# Editing an antibody against a bacterial DUF86 protein

The starting design was an antibody Fv lying across a helical face of a bacterial DUF86 domain-containing protein. The structures and binding outcomes described here all come from computation, not measurement.

Target: MPELDVKRLKRYCLTIQENIEDICYLLSEYSDQELLGKRYLLKSLKYSLVEVAEAMANTLQHMLAKLKGEAAESYLEVAEKARRAELMDVELLGRLLFFFKFRNLLIHRYWEIDDKRLLKETRKGYRDFQVFVNKINELLEKR

Starting design: VH: EVQLVESGGGLVQPGGSLRLSCAASEFKFEHSSMSWVRQAPGKGLEWVSVIGVLGGTYYADSVKGRFTISRDSSKNTLYLQMNSLRAEDTAVYYCARRILSRPSFYWGQGTLVTVSS VL: DIQMTQPPSPLFASVGDRVTITCRASQSTFFYLAWYQQKPGKAPKLLIYKASFLASGVPSRFSGSGSETEFTLTISSLQPDDFATYYCQQYGLNEYTFGQGTKVEIK

Here is the predicted structure of the unmutated complex.
Amino acid sequence: MPELDVKRLKRYCLTIQENIEDICYLLSEYSDQELLGKRYLLKSLKYSLVEVAEAMANTLQHMLAKLKGEAAESYLEVAEKARRAELMDVELLGRLLFFFKFRNLLIHRYWEIDDKRLLKETRKGYRDFQVFVNKINELLEKR
Amino acid sequence: EVQLVESGGGLVQPGGSLRLSCAASEFKFEHSSMSWVRQAPGKGLEWVSVIGVLGGTYYADSVKGRFTISRDSSKNTLYLQMNSLRAEDTAVYYCARRILSRPSFYWGQGTLVTVSS
Amino acid sequence: DIQMTQPPSPLFASVGDRVTITCRASQSTFFYLAWYQQKPGKAPKLLIYKASFLASGVPSRFSGSGSETEFTLTISSLQPDDFATYYCQQYGLNEYTFGQGTKVEIK
Repeated sequence: MPELDVKRLKRYCLTIQENIEDICYLLSEYSDQELLGKRYLLKSLKYSLVEVAEAMANTLQHMLAKLKGEAAESYLEVAEKARRAELMDVELLGRLLFFFKFRNLLIHRYWEIDDKRLLKETRKGYRDFQVFVNKINELLEKR
Repeated sequence: EVQLVESGGGLVQPGGSLRLSCAASEFKFEHSSMSWVRQAPGKGLEWVSVIGVLGGTYYADSVKGRFTISRDSSKNTLYLQMNSLRAEDTAVYYCARRILSRPSFYWGQGTLVTVSS
Repeated sequence: DIQMTQPPSPLFASVGDRVTITCRASQSTFFYLAWYQQKPGKAPKLLIYKASFLASGVPSRFSGSGSETEFTLTISSLQPDDFATYYCQQYGLNEYTFGQGTKVEIK
């Protein structure tokens, strides 16, 4: 069996899960108008999305290194290599590639993202964060 | 102020079924992980089941296959369907709100289930 | 399942004592460990979450420490209201296992 660091992967999953709870709270307790009108709420949402992206990337990088002997130099590369290596469901990994591109826009927020698009894309895609956690947990329970 | 109110307990024969309800005020269940925890008379706390914010369900081994946790977002109510009840299921059943940063911050008052001939 | 082990009941103490209750997990829980207080006929009350954070409204004489597999609840100066049963709970992914409880009784 490949030597995955179970404790590390559990830590990443817990980080993702905490941020899923925060995202769910923000999206459910506030309308889009309220979120767009309160800068600190949007910053909280953006921070949670960045944390999820980082934990997912770290998870995939670890899996690539341990299961395939590969390295990646960027978020986009890690998602692309994970998809080619079929580390998990290919359609999920394809949507995560899109999410990693979106995360890059959040980091460079001066030019490329508006907050309405932020909310639209988050509402469409945040359930995939739970699917990702579930897949990793399934892998960890087989060990 | 958040309030959780359990109901649906009572006396039931072994092999019987019962459905517990937990109604919430001041928050929506679809934004929270919710759980059932039980306490047999004179005994400690035992977790029973949890439903995650996005609907994943998990069960203790002692109830797996017999109990089903669910929620109805339109009624803001958590359920525990208990089938094939046994004497060892006799307990006060609590519902609790679970948040990873503040687990089970809110507890209900409990509802008693007695499984006896 | 992760097993959570506490000292056997009862733990005898006097008002003013420093009381410590340990909790050991069979596997790492990182910091996802809570402490509860329960009095007869009442629902449990959260004292500590994430191993060391004090819940709202809980007196500062309560504190928690530890990580991974070893955790401690401390009552710095026991008050009459503190005679109760204390439970630890791990609450990581998927399972929320409790310790068996430790009852603090008057010496």

Residues are numbered sequentially along each chain. Those marked HC (heavy chain) or LC (light chain) belong to the antibody, and the rest to the target.

LC Phe30 and LC Tyr32 rested on Leu14, while LC Glu68 paired with Lys7 and LC Lys50 with Glu18. Farther along, HC Leu100, HC Val53, HC Leu54 and HC His31 covered the stretch from Gln17 to Ser28.

## Step 1: HC R98K

HC Arg98, in CDR-H3, only grazed Glu21. Swapping it for lysine was predicted to be harmless. The lysine made no steady contact, suggesting that little depended on this side chain. The working design, the best so far, stayed unchanged.

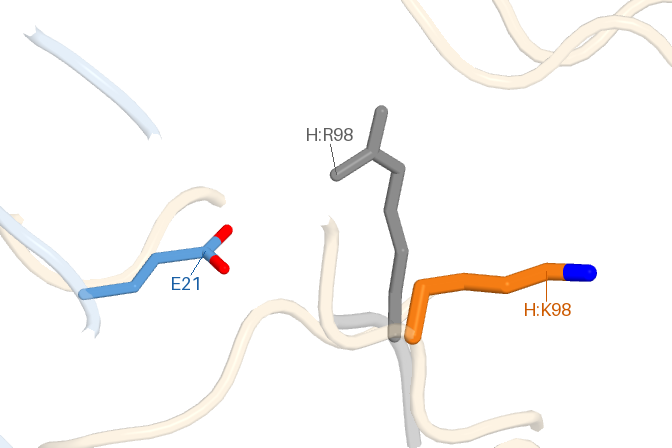
HC R98K near Glu21, with the old side chain in gray, the new one in orange and target residues in blue. Dashes in these pictures mark polar contacts in a single prediction; the discussion ignores those that don't recur across predictions.

## Step 2: LC F30Y and L93Q

LC Phe30 lay against Lys7, Lys10, Arg11 and Leu14, whereas LC Leu93 had no steady partner. Together, the edits were predicted to be very harmful and were dropped. No reliable binding pose emerged. Both add polarity to greasy side chains, but either could have been responsible.

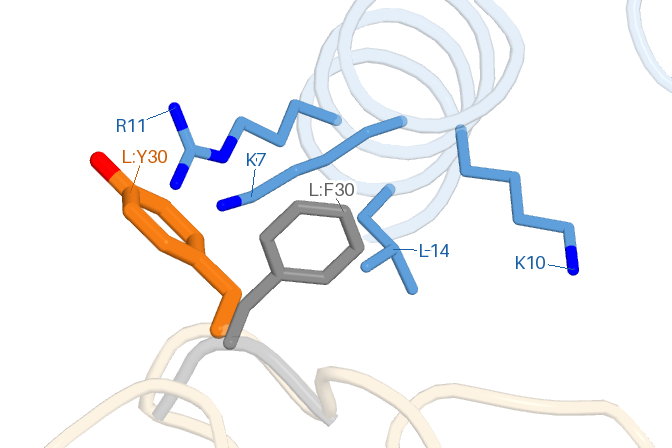
LC F30Y with Lys7, Lys10, Arg11 and Leu14.

## Step 3: HC L54R

HC Leu54, in CDR-H2, nestled against Cys24, Arg127 and Gln130. Arginine here was predicted to be severely harmful, and leucine stayed. The variant could not be placed confidently, perhaps because a long cation fits poorly in a snug site beside Arg127.

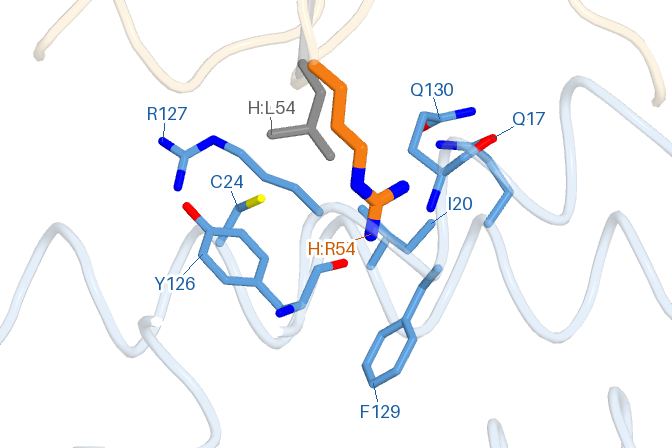
HC L54R overlaid on the earlier pose, with Cys24, Tyr126, Arg127, Gln130 and their neighbors.

## Step 4: HC L100Q

HC Leu100 touched Gln17, Glu18 and Glu21, and its backbone hydrogen-bonded to Glu21. Glutamine was predicted to be harmful and was not kept. It preserved all those contacts, so they do not explain the loss. Partly burying a polar amide may have carried a cost.

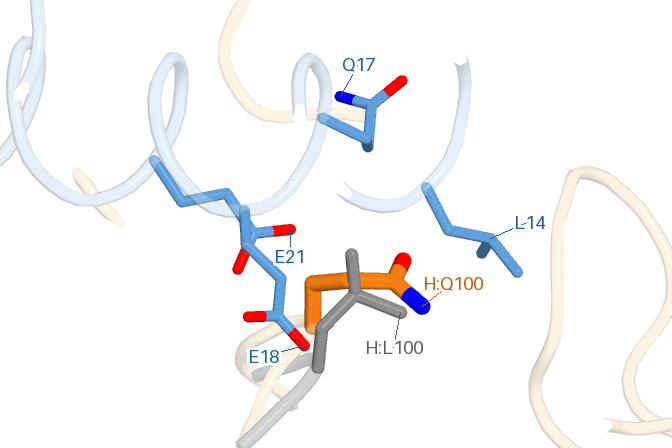
HC L100Q with Leu14, Gln17, Glu18 and Glu21.

## Step 5: LC G92K

LC Gly92, in CDR-L3, just brushed Leu14. Lysine was predicted to be very harmful, so glycine remained. There was no trustworthy pose to inspect, but a long side chain may lack room here, and its charge would approach Lys10 and Arg11.

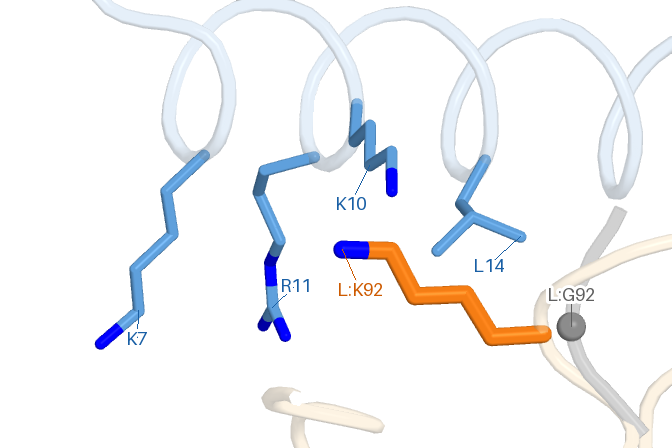
LC G92K overlaid on the earlier pose, with Lys7, Lys10, Arg11 and Leu14.

## Step 6: LC Q27W

LC Gln27, in CDR-L1, made only glancing contact with Lys10. Tryptophan was predicted to be helpful and entered the working design. Its ring spread over Val6, Lys7 and Lys10. Lysine has a long hydrocarbon stem beneath its charge, which probably gave the ring a surface to cover.

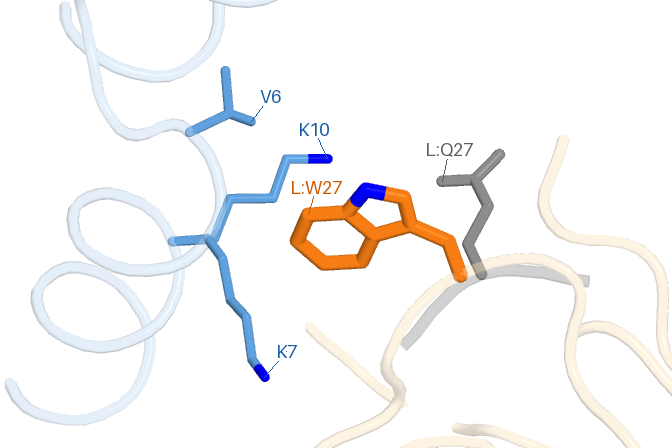
LC Q27W with Val6, Lys7 and Lys10.

## Step 7: LC W27L, F30W and N94F

LC Trp27 and LC Phe30 shared the patch around Lys7 and Lys10, while LC Asn94 skimmed Asn137. This combination was predicted to be strongly harmful and was discarded. No convincing pose was found. As in step 2, a larger ring had replaced LC Phe30, which hints at a tight fit, though neither step isolated it.

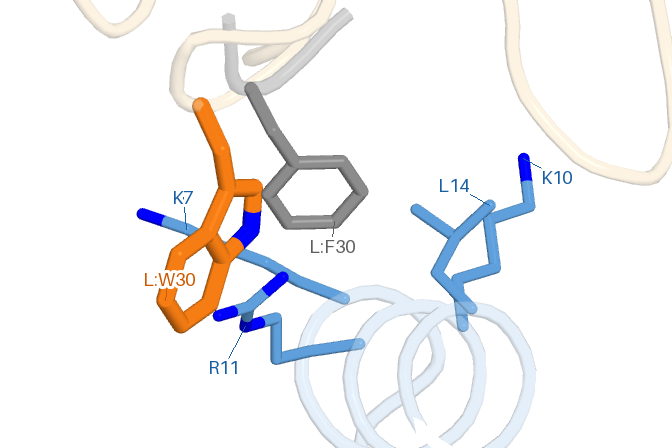
LC F30W with Lys7, Lys10, Arg11 and Leu14.

## Step 8: HC H31Y, HC I99F and LC T29D

HC His31 rested on Ser28, HC Ile99 grazed Glu21, and LC Thr29 had no lasting contact. The trio was predicted to be helpful, and all were carried forward.

LC Asp29 formed a salt bridge with Lys10, HC Tyr31 extended to Cys24, and HC Phe99 remained peripheral. LC Ser28 gained a hydrogen bond to Lys7, while LC Trp27 left both lysines. The new charge pair is a plausible source of the gain, but it was not tested alone.

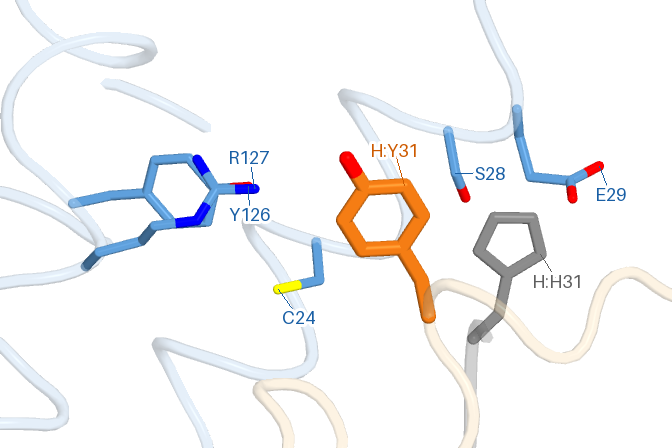
HC H31Y with Cys24, Ser28, Glu29, Tyr126 and Arg127.

## Step 9: HC L100R, HC S104L and LC D29V

HC Leu100 now lay on Leu14, Gln17 and Glu21, HC Ser104 had no steady partner, and LC Asp29 paired with Lys10. These edits were predicted to be harmful and were set aside. HC Arg100 sat against Tyr25 instead, without the backbone bond to Glu21, and neither LC Val29 nor HC Leu104 engaged the target. Losing either the backbone bond or the salt bridge could account for the decline.

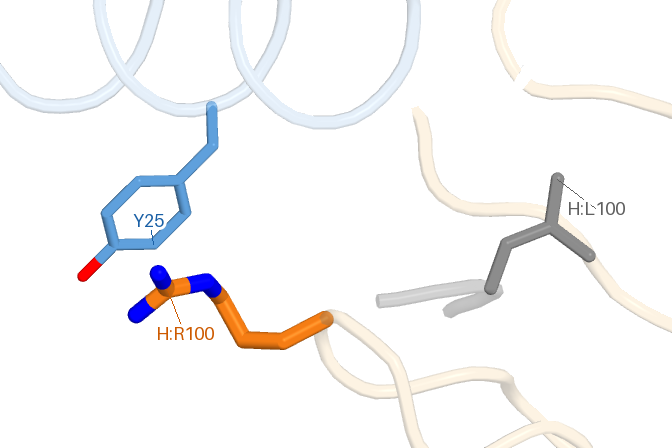
HC L100R with Tyr25, the earlier binder overlaid on the new pose.

## Step 10: HC Y58M and LC Y32K

HC Tyr58 lightly touched Asn134 and Asn137. LC Tyr32 covered Leu14 and hydrogen-bonded to Glu18. Replacing both was predicted to be very harmful, so the tyrosines stayed. The pose became uncertain. Lysine might pair with Glu18 but would probably cover Leu14 less well than a ring, and the methionine may also have contributed.

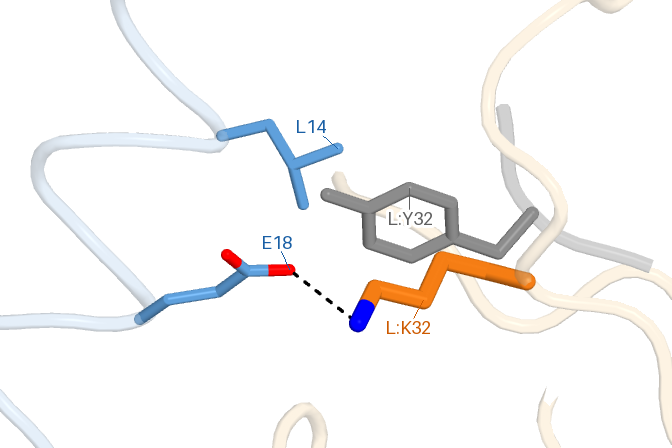
LC Y32K with Leu14 and Glu18.

## Step 11: HC F99V, HC L100F and LC L93S

HC Phe99 skirted Glu21, HC Leu100 held its backbone bond there, and LC Leu93 had settled against Cys13 and Leu14. The set was predicted to be highly harmful and was rejected. HC Phe100 ended up at Tyr25, HC Val99 had no steady contact, and LC Ser93 scarcely reached Leu14 and Gln17. Both chains seem to have lost hydrophobic footing, which a new salt bridge from HC Arg98 to Glu21 did not offset.

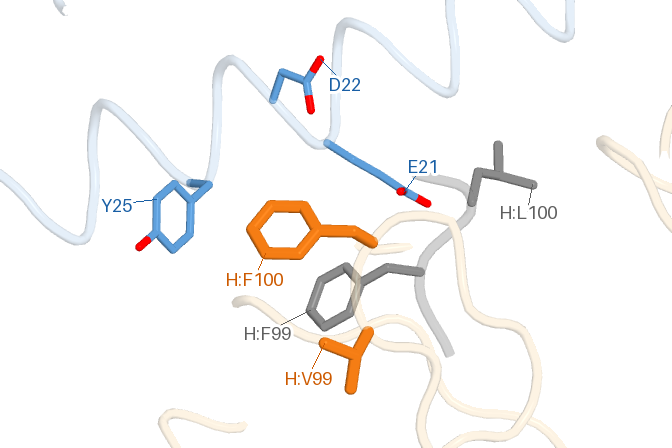
HC L100F and F99V with Glu21, Asp22 and Tyr25, the earlier binder overlaid on the new pose.

## Step 12: HC Y31H and L100N

HC Tyr31 touched Cys24 and Ser28, and HC Leu100 spanned Leu14, Gln17 and Glu21. This pair, predicted to be very harmful, was not adopted. HC His31 retained only Ser28, while HC Asn100 lost the bond to Glu21 and merely brushed Tyr25. The salt bridge from LC Asp29 to Lys10 also vanished, suggesting a shift across the interface.

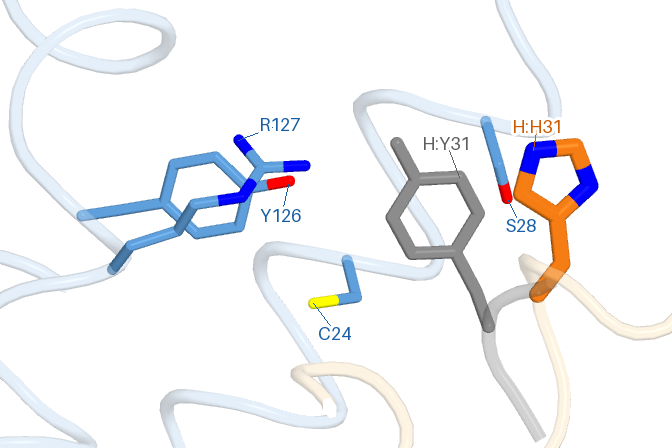
HC Y31H with Cys24, Ser28, Tyr126 and Arg127.

## Step 13: HC Y31H

Here HC Tyr31, on Cys24 and Ser28, reverted to histidine alone. That was predicted to be harmless, and the working design kept tyrosine. Histidine gave up Cys24 but hydrogen-bonded to Ser28. This points to HC L100N as the main problem in step 12, and suggests HC H31Y added little in step 8.

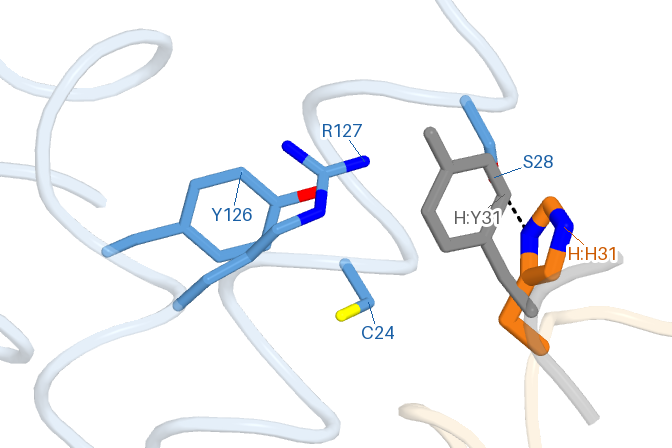
HC Y31H beside Cys24, Ser28, Tyr126 and Arg127.

## Step 14: HC F99K and LC L93F

HC Phe99 sat at the fringe of Glu21, and LC Leu93 leaned on Cys13 and Leu14. The two edits were predicted to be helpful and joined the working design.

LC Phe93 reached between helices, touching Lys10, Cys13, Leu14, Gln17, Val133, Asn137 and Leu140. LC Glu95 paired with Lys10 and HC Tyr58 hydrogen-bonded to Gln17, while HC Lys99 stayed marginal. Filling this largely hydrophobic groove is the likelier explanation, although the edits were not separated.

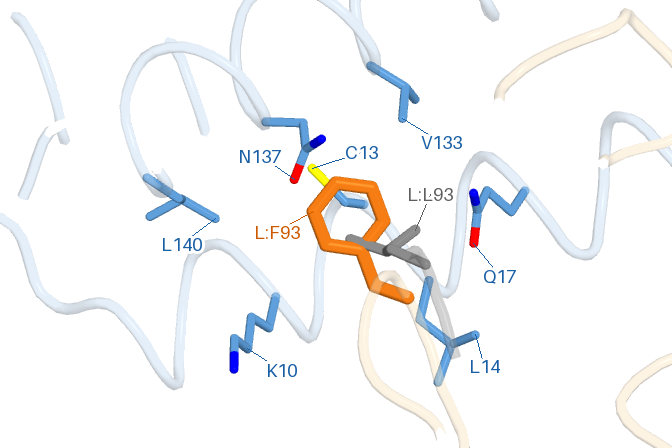
LC L93F with Lys10, Cys13, Leu14, Gln17, Val133, Asn137 and Leu140.

## The resulting design

The best design came from step 14. It had a confidently modelled interface and was predicted to be far better than the start, from which it differed by HC H31Y and I99K and LC Q27W, T29D and L93F.

Final design: VH: EVQLVESGGGLVQPGGSLRLSCAASEFKFEYSSMSWVRQAPGKGLEWVSVIGVLGGTYYADSVKGRFTISRDSSKNTLYLQMNSLRAEDTAVYYCARRKLSRPSFYWGQGTLVTVSS VL: DIQMTQPPSPLFASVGDRVTITCRASWSDFFYLAWYQQKPGKAPKLLIYKASFLASGVPSRFSGSGSETEFTLTISSLQPDDFATYYCQQYGFNEYTFGQGTKVEIK

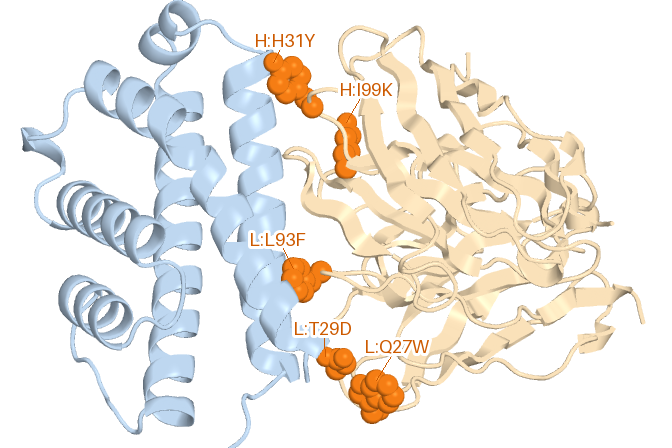
The whole final complex, with the target in pale blue, the binder in pale orange and side chains that differ from the start as orange spheres.

## What this target wants

The predictions favor hydrophobic contact around Leu14: phenylalanine at LC 93 in the groove toward Val133 and Leu140, phenylalanine at LC 30, and tyrosine at LC 32, which also bonds to Glu18. On the heavy chain, they favor leucine at HC 54, between Cys24 and Arg127, and at HC 100, whose backbone holds Glu21.

Complementary charges surround this core. LC Asp29 and LC Glu95 meet Lys10, LC Glu68 meets Lys7, LC Lys50 meets Glu18, and HC Lys64 meets Glu141. Tryptophan helped at LC 27, though its lysine contacts did not last, while HC 31 and HC 98 tolerated modest swaps.

The predictions argue most directly against arginine at HC 54, lysine at LC 92 and glutamine at HC 100. Other replacements of HC Leu100, larger rings at LC 30, polar residues at LC 93 and lysine at LC 32 also look risky, though they were tried only alongside other edits.